# Edits to a minibinder for a bacterial DNA repair protein

Our target was a bacterial methylated-DNA–[protein]-cysteine S-methyltransferase, which repairs DNA by transferring a methyl group onto its own cysteine. The site lay mainly near its N-terminus, across several strands and a neighboring helix.

Target sequence: MSLKSTFLDTPLGSMLAISDEEKLYLLDFAESKGLERKIKILKVKTKLPIIDGNTKPISSVEKELKSYFDGNLQKFNTSLRLVGSEFQKLVWEKLMNVPYGETRSYFTQAKAVGKETAYRAVANANGANRFAIIIPCHRIINNNGELGGYGSGLHRKKWLIEHERKFTTN

Starting binder, 67 residues: DGPTPEERRLQRQMGAAVRQYRRARDQGEPPAVREAYLDEQLRLAELLNPEGAPYLRRKLRELREDQ

Computed backbone of the complex, before any changes:
């Protein structure tokens, strides 16, 4: 049993996808600051080798990414395997409830996971996100409207927010 | 603001290198062909973000060592 990895091209740059034969484990920009750490965590937690190759989940997310960037997809259906702490999984699952084209504050996010006084821990879990775009940590911004952080660069965060707003019916 | 015209051009070249790598891999071409396309990906990534490609450097090193 092995995990397979493939780079995908997108308008925002190359993305690395990692999956088994059934579920996607990682989707992140190749230039993301934390990418090597996320891959190392996957290797440790799964105890599986990662080899170059394609899978049905990788092909599925590639098709969905093309539709997303064309403005024709708001919800991804590629099956995910969440690898992380129970707290990280809770944060990531709640993030998937933030609607396409909308944003929320870090404070509102922390409240949604029951940690309103520990927003820093929630922000750290956002940075550990294994699934750029699909789990929409880009939709979380500061209360004052400023972007906050994004491991793949604030230019990508801004682009994703504006892209989704552009294709949201008013 | 968004990417400059030069950045968009480099991103298109990156996309082509990614697709060429995948084609070479899927068609079973010699490892040197995949290496060339991965090296091109690294060159382009460094032009787009000089600090942003440590995983590509590692992958290229591993491919060369497996020769």
């Amino acid at each position: 049993m092995s995990l397979k990895s493939t780079f995908l091209d997108t308008p925002l740059g190359s993305m690395l996808a990692i999956s088994d034969e059934e579920k996607l484990y990682l989707l992140d920009f190749a230039e993301s600051k934390g990418l090597e750490r996320k891959i190392k965590i996957l290797k440790v937690k799964t105890k599986l080798p990662i080899i170059d190759g394609n899978t049905k989940p990788i092909s599925s997310v590639e098709k969905e990414l093309k539709s997303y960037f064309d403005g024709n997809l708001q919800k991804f259906n590629t099956s995910l395997r969440l690898v992380g702490s129970e707290f990280q999984k809770l944060v990531w699952e709640k993030l998937m409830n933030v609607p396409y084209g909308e944003t929320r504050s870090y404070f509102t996010q922390a409240k949604a996971v029951g940690k309103e006084t520990a927003y820093r821990a929630v922000a750290n879990a956002n940075g550990a996100n294994r699934f750029a775009i699909i789990i929409p940590c880009h939709r979380i911004i500061n209360n004052n409207g400023e972007l906050g952080g994004y491991g793949s660069g604030l230019h990508r965060k801004k682009w994703l927010i504006e892209h989704e707003r552009k294709f949201t019916t008013n | 603001d968004g990417p400059t015209p030069e950045e968009r051009r480099l991103q298109r070249q990156m996309g082509a290198a990614v697709r060429q790598y995948r084609r070479a891999r899927d068609q079973g071409e010699p490892p040197a062909v995949r290496e060339a396309y991965l090296d091109e990906q690294l060159r382009l990534a460094e032009l787009l973000n000089p600090e942003g490609a440590p995983y590509l450097r590692r992958k290229l090193r591993e491919l060369r060592e497996d020769q």

All structures and binding effects here came from computation, with nothing measured. The starting binder, which the prediction could not place reliably, was our first parent sequence. Each design was built on and compared with the current parent, and only an improvement replaced it.

## 1. Binder position 22

With lysine in place of Arg22, predicted binding deteriorated. Both residues offered helix 1 a long, positive side chain, and neither gave a dependable complex to interpret.

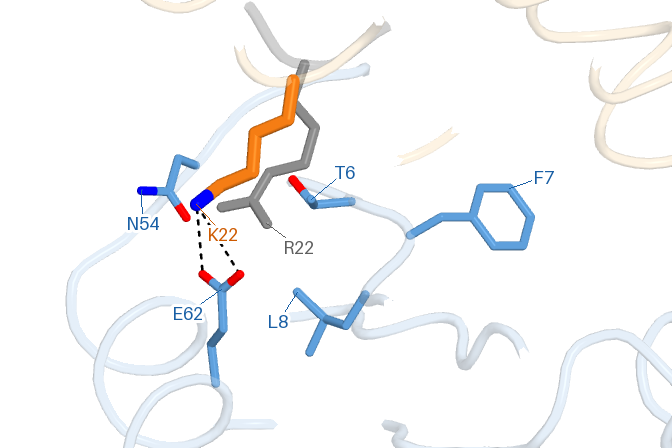
Lysine (orange) in place of Arg22 (gray), with target residues in blue, including Phe7 and Glu62. Throughout, dashed lines are the polar contacts of just the one model drawn; only those that persist from model to model count as bonds in the text.

## 2. Binder positions 11 and 19

With phenylalanine in place of Gln11 and glutamine in place of Arg19, binding was expected to decrease. These edits added a ring to helix 1 and removed a charge, but the binder's placement stayed uncertain.

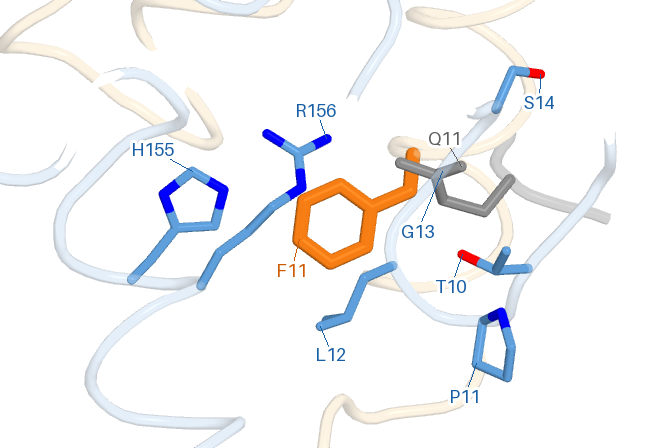
Phenylalanine in place of Gln11, with target Pro11, Ser14 and His155.

## 3. Binder positions 41 and 55

Consider glutamate in place of Gln41 in helix 2 and glutamine in place of Tyr55 in helix 3. Predicted affinity was lowered, again without a trustworthy structure to explain why.

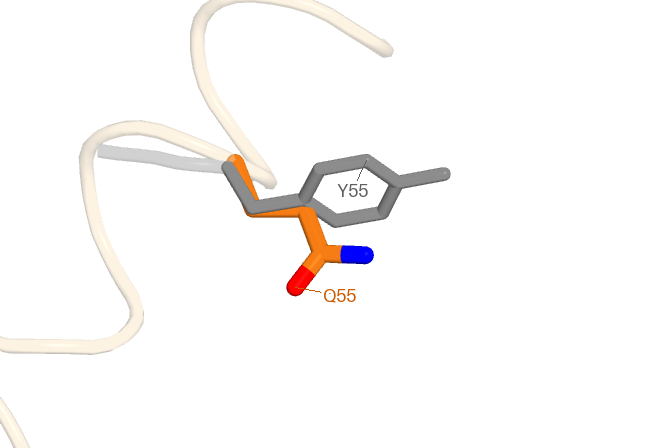
Glutamine in place of Tyr55, with the old binder overlaid on the new pose and no target residue close enough to draw.

## 4. Binder position 56

Tyrosine in place of Leu56 was a step backward in predicted binding. The larger ring in helix 3 left the docking unresolved, and the starting binder remained the parent sequence.

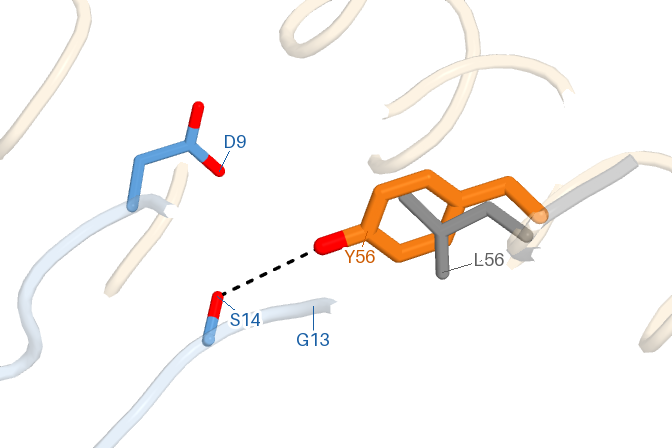
Tyrosine in place of Leu56 near target Asp9 and Ser14, with the old binder overlaid on the new pose.

## 5. Binder position 22

Asparagine in place of Arg22 strongly favored predicted binding. A well-defined complex emerged, with Asn22 hydrogen-bonded to the backbone of target Phe7. A short, neutral amide probably suited that strand better than arginine or lysine had. This became the parent sequence.

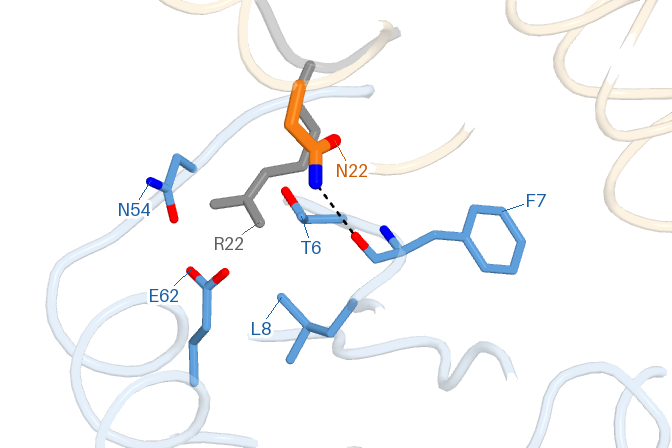
Asparagine in place of Arg22, with target Thr6, Phe7 and Leu8.

## 6. Binder position 25

With glutamine in place of Arg25, predicted affinity decreased sharply. From helix 1, arginine had hydrogen-bonded to target Thr6, rested against Thr6 and Gly53, and formed a salt bridge with Asp52. Glutamine left no reliable pose, suggesting that arginine's reach and charge anchored the binder.

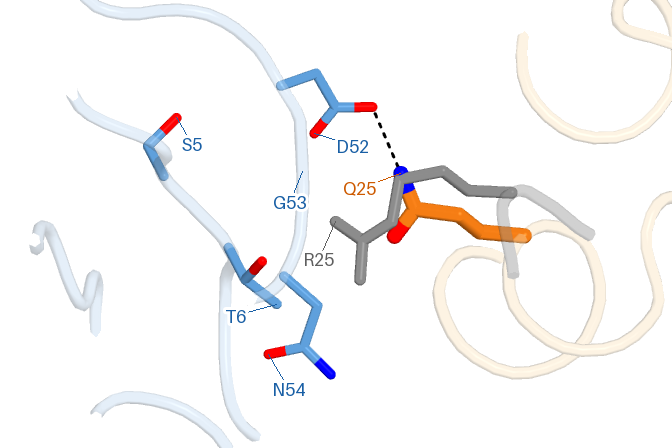
Glutamine in place of Arg25, with target Thr6, Asp52 and Gly53.

## 7. Binder positions 51 and 58

With aspartate in place of Glu51 and phenylalanine in place of Arg58, predicted binding remained comparable. Loop position 51 lost only a glancing contact with target Lys33. In helix 3, Arg58 had paired with target Glu36 but sat near the like-charged Lys43, which phenylalanine merely brushed. Losing both attraction and repulsion may have balanced out. Neither edit was kept.

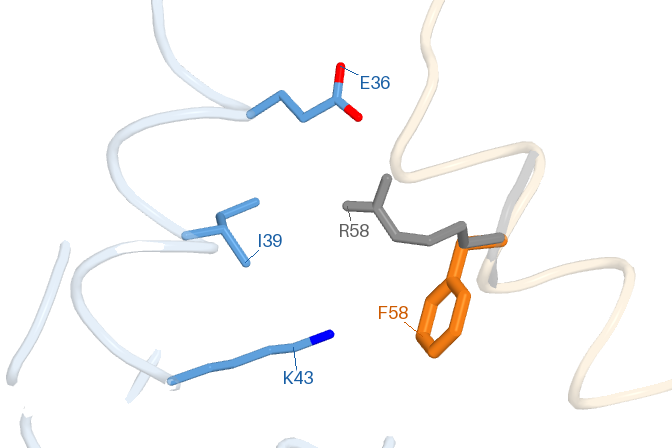
Phenylalanine in place of Arg58, with target Glu36, Ile39 and Lys43.

## 8. Binder positions 26 and 34

With lysine in place of Asp26 and histidine in place of Arg34, binding was expected to fall steeply. The docking became uncertain. Asp26 had only grazed target Asn54, and Arg34 had no stable partner, so the contacts explained little.

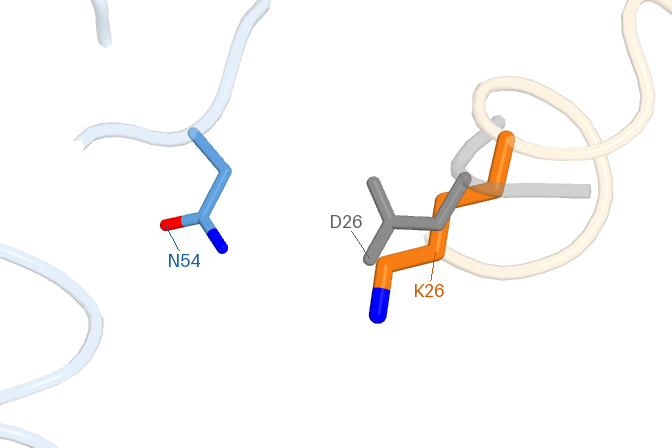
Lysine in place of Asp26, with target Asn54.

## 9. Binder positions 3 and 25

Consider tyrosine in place of Pro3 and asparagine in place of Arg25. Predicted affinity was greatly lowered, and the binder docked differently. Loop position 3 traded target His155 for contact with Leu154 and a hydrogen bond to the Tyr150 backbone. Asn25 only skimmed target Asp9. Losing arginine's network was a plausible cause, though the edits were not separated.

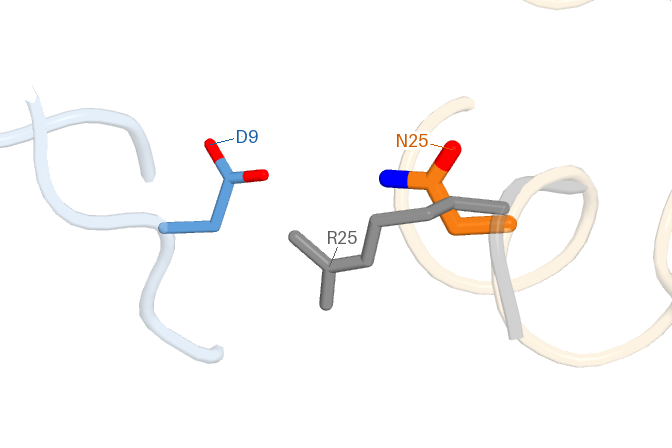
Asparagine in place of Arg25 near target Asp9, with the old binder overlaid on the new pose.

## 10. Binder positions 25 and 48

Isoleucine in place of both Arg25 and Leu48 was a large step backward in predicted binding. No dependable complex remained. Leu48 had hardly met target Glu31, so suspicion fell on position 25, where isoleucine could replace neither the hydrogen bond nor the salt bridge.

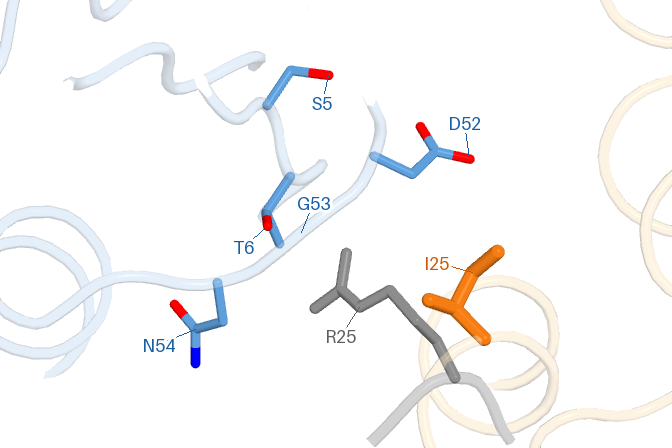
Isoleucine in place of Arg25, with target Thr6, Asp52 and Gly53.

## 11. Binder positions 18 and 55

Tryptophan in place of Val18, with phenylalanine in place of Tyr55, favored predicted binding. In helix 1, valine had lain against target Phe7, Leu8 and Asp9; tryptophan kept Phe7 and hydrogen-bonded to Ser14. Position 55 lost its hydrogen bond to target Ser5 and shifted from Phe7 and Leu16 toward Leu35 and Glu36, retaining Ile39. Either edit could have supplied the gain, and both entered the parent sequence.

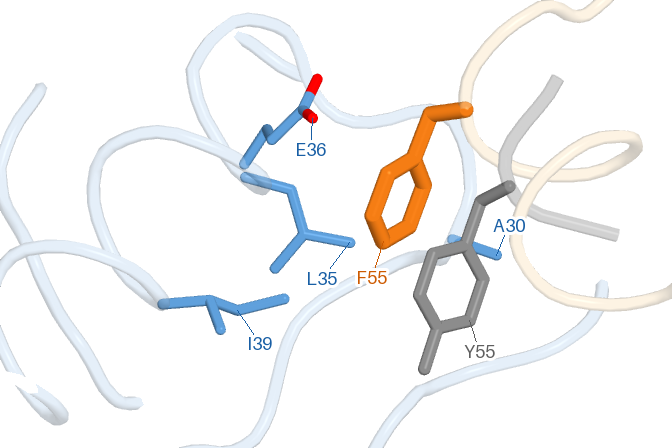
Phenylalanine in place of Tyr55 near target Leu35, Glu36 and Ile39, with the old binder overlaid on the new pose.

## 12. Binder positions 22 and 55

With arginine in place of Asn22 and tyrosine in place of Phe55, predicted affinity decreased greatly. Arg22 formed a salt bridge with target Glu62 but gave up the Phe7 backbone bond. Tyr55 added contacts with target Phe7 and Leu16, while binder Trp18 lost its bond to target Ser14. The new contacts apparently did not compensate.

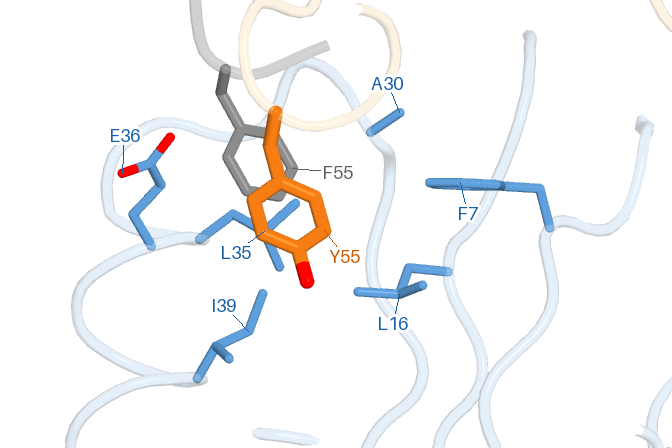
Tyrosine in place of Phe55, with target Phe7, Leu16, Leu35 and Ile39.

## 13. Binder position 18

With methionine in place of Trp18, predicted binding deteriorated severely. Methionine touched target Phe7 and Ser14, but the hydrogen bond to Ser14 disappeared. That loss, or the side chain's flexibility, may have been costly.

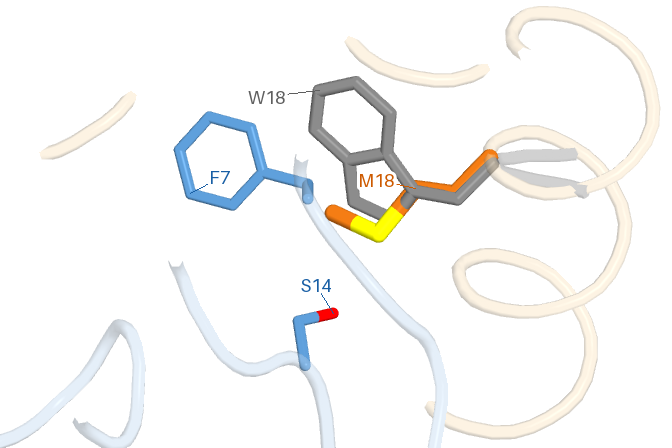
Methionine in place of Trp18, with target Phe7 and Ser14.

## 14. Binder positions 18 and 22

With isoleucine in place of Trp18 and arginine in place of Asn22, binding was expected to drop substantially. The binder shifted. Ile18 kept only target Phe7, while Arg22 met Thr6 and Glu62. Both edited positions had lost their hydrogen bonds, leaving the blame unassigned.

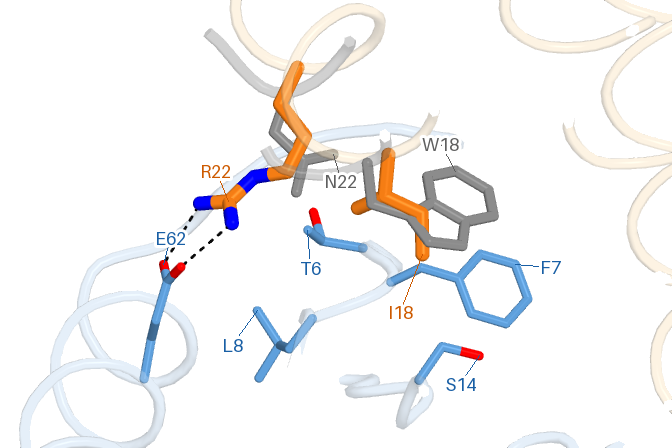
Isoleucine in place of Trp18 and arginine in place of Asn22, with target Phe7, Ser14 and Glu62.

## 15. Binder positions 14 and 18

Consider glutamate in place of Met14 and isoleucine in place of Trp18. Predicted affinity was raised. Where methionine had scarcely reached target Ser14, glutamate hydrogen-bonded to it, and Ile18 nestled against Phe7, Leu8 and Ser14. The two helix 1 residues seemed to divide tryptophan's polar and nonpolar jobs between them. Both joined the parent sequence.

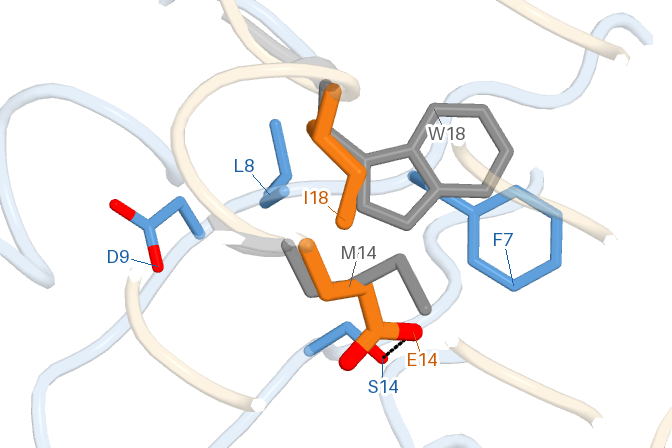
Glutamate in place of Met14 and isoleucine in place of Trp18, with target Phe7, Leu8 and Ser14.

## 16. Binder position 22

Arginine in place of Asn22 was a major step backward in predicted binding. It again exchanged the target Phe7 backbone bond for Thr6 contact and a Glu62 salt bridge, and binder Lys59 lost its hydrogen bond to target Ser5. Made alone, this edit confirmed the predicted preference for asparagine.

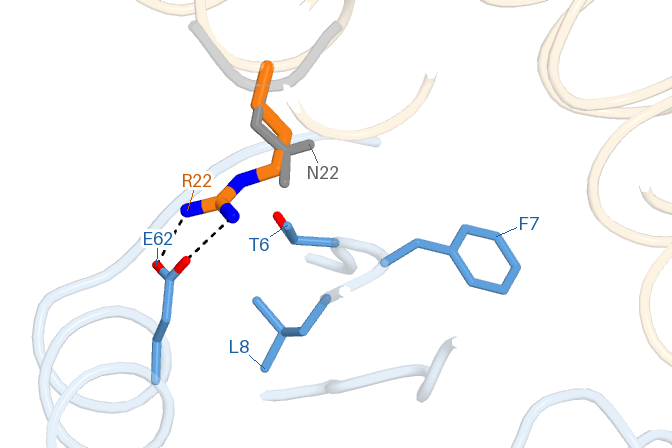
Arginine in place of Asn22, with target Thr6, Phe7 and Glu62.

## 17. Binder position 41

Glutamate in place of Gln41 disfavored predicted binding. Both side chains only brushed target Phe7, so the contacts gave no clear explanation, although a charge beside that ring may have been unwelcome.

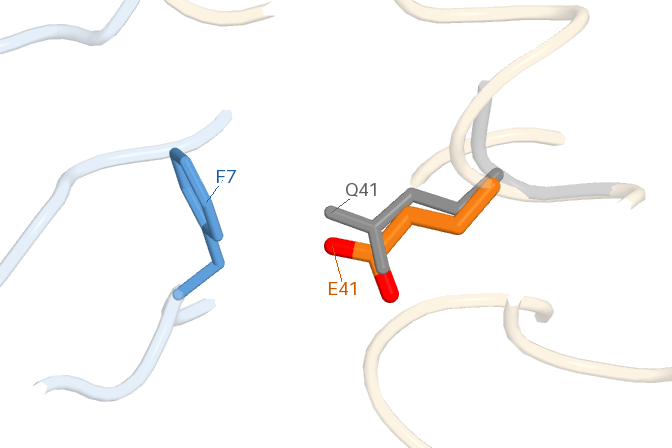
Glutamate in place of Gln41, with target Phe7.

## What the predictions favored

Design 15 ranked best overall, with a confidently modelled interface and far better predicted binding than the start. It carried Glu14, Ile18, Asn22 and Phe55.

Final binder: DGPTPEERRLQRQEGAAIRQYNRARDQGEPPAVREAYLDEQLRLAELLNPEGAPFLRRKLRELREDQ

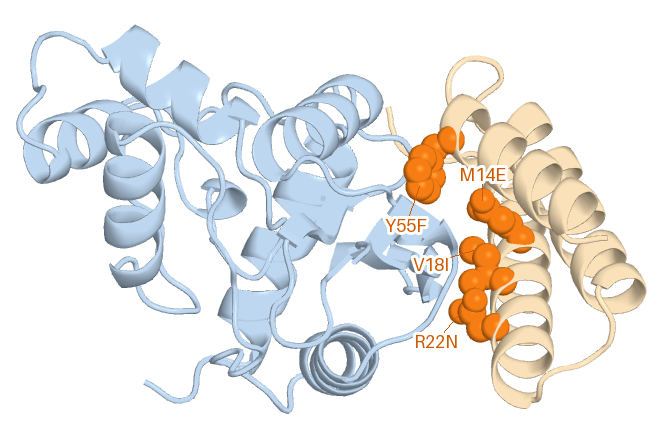
The final complex, with the target pale blue, the binder pale orange and side chains differing from the start as orange spheres.

The predictions favored nonpolar binder side chains around target Phe7: Ile18, Leu56 and the ring of Phe55, which also reached Leu16, Ile39 and Ile50. Polar partners surrounded that patch. Binder Glu14 hydrogen-bonded to target Ser14, and binder Arg19 paired with target Asp9. Target Asp52 drew salt bridges from binder Arg25 and Lys59 and a hydrogen bond from Tyr21.

The clearest preferences were for a short amide at binder position 22, bonding to the target backbone, and for arginine at 25. The predictions argued against long, positive side chains at 22, neutral replacements at 25, glutamate at 41, and methionine at 18, at least where it left target Ser14 without its hydrogen bond.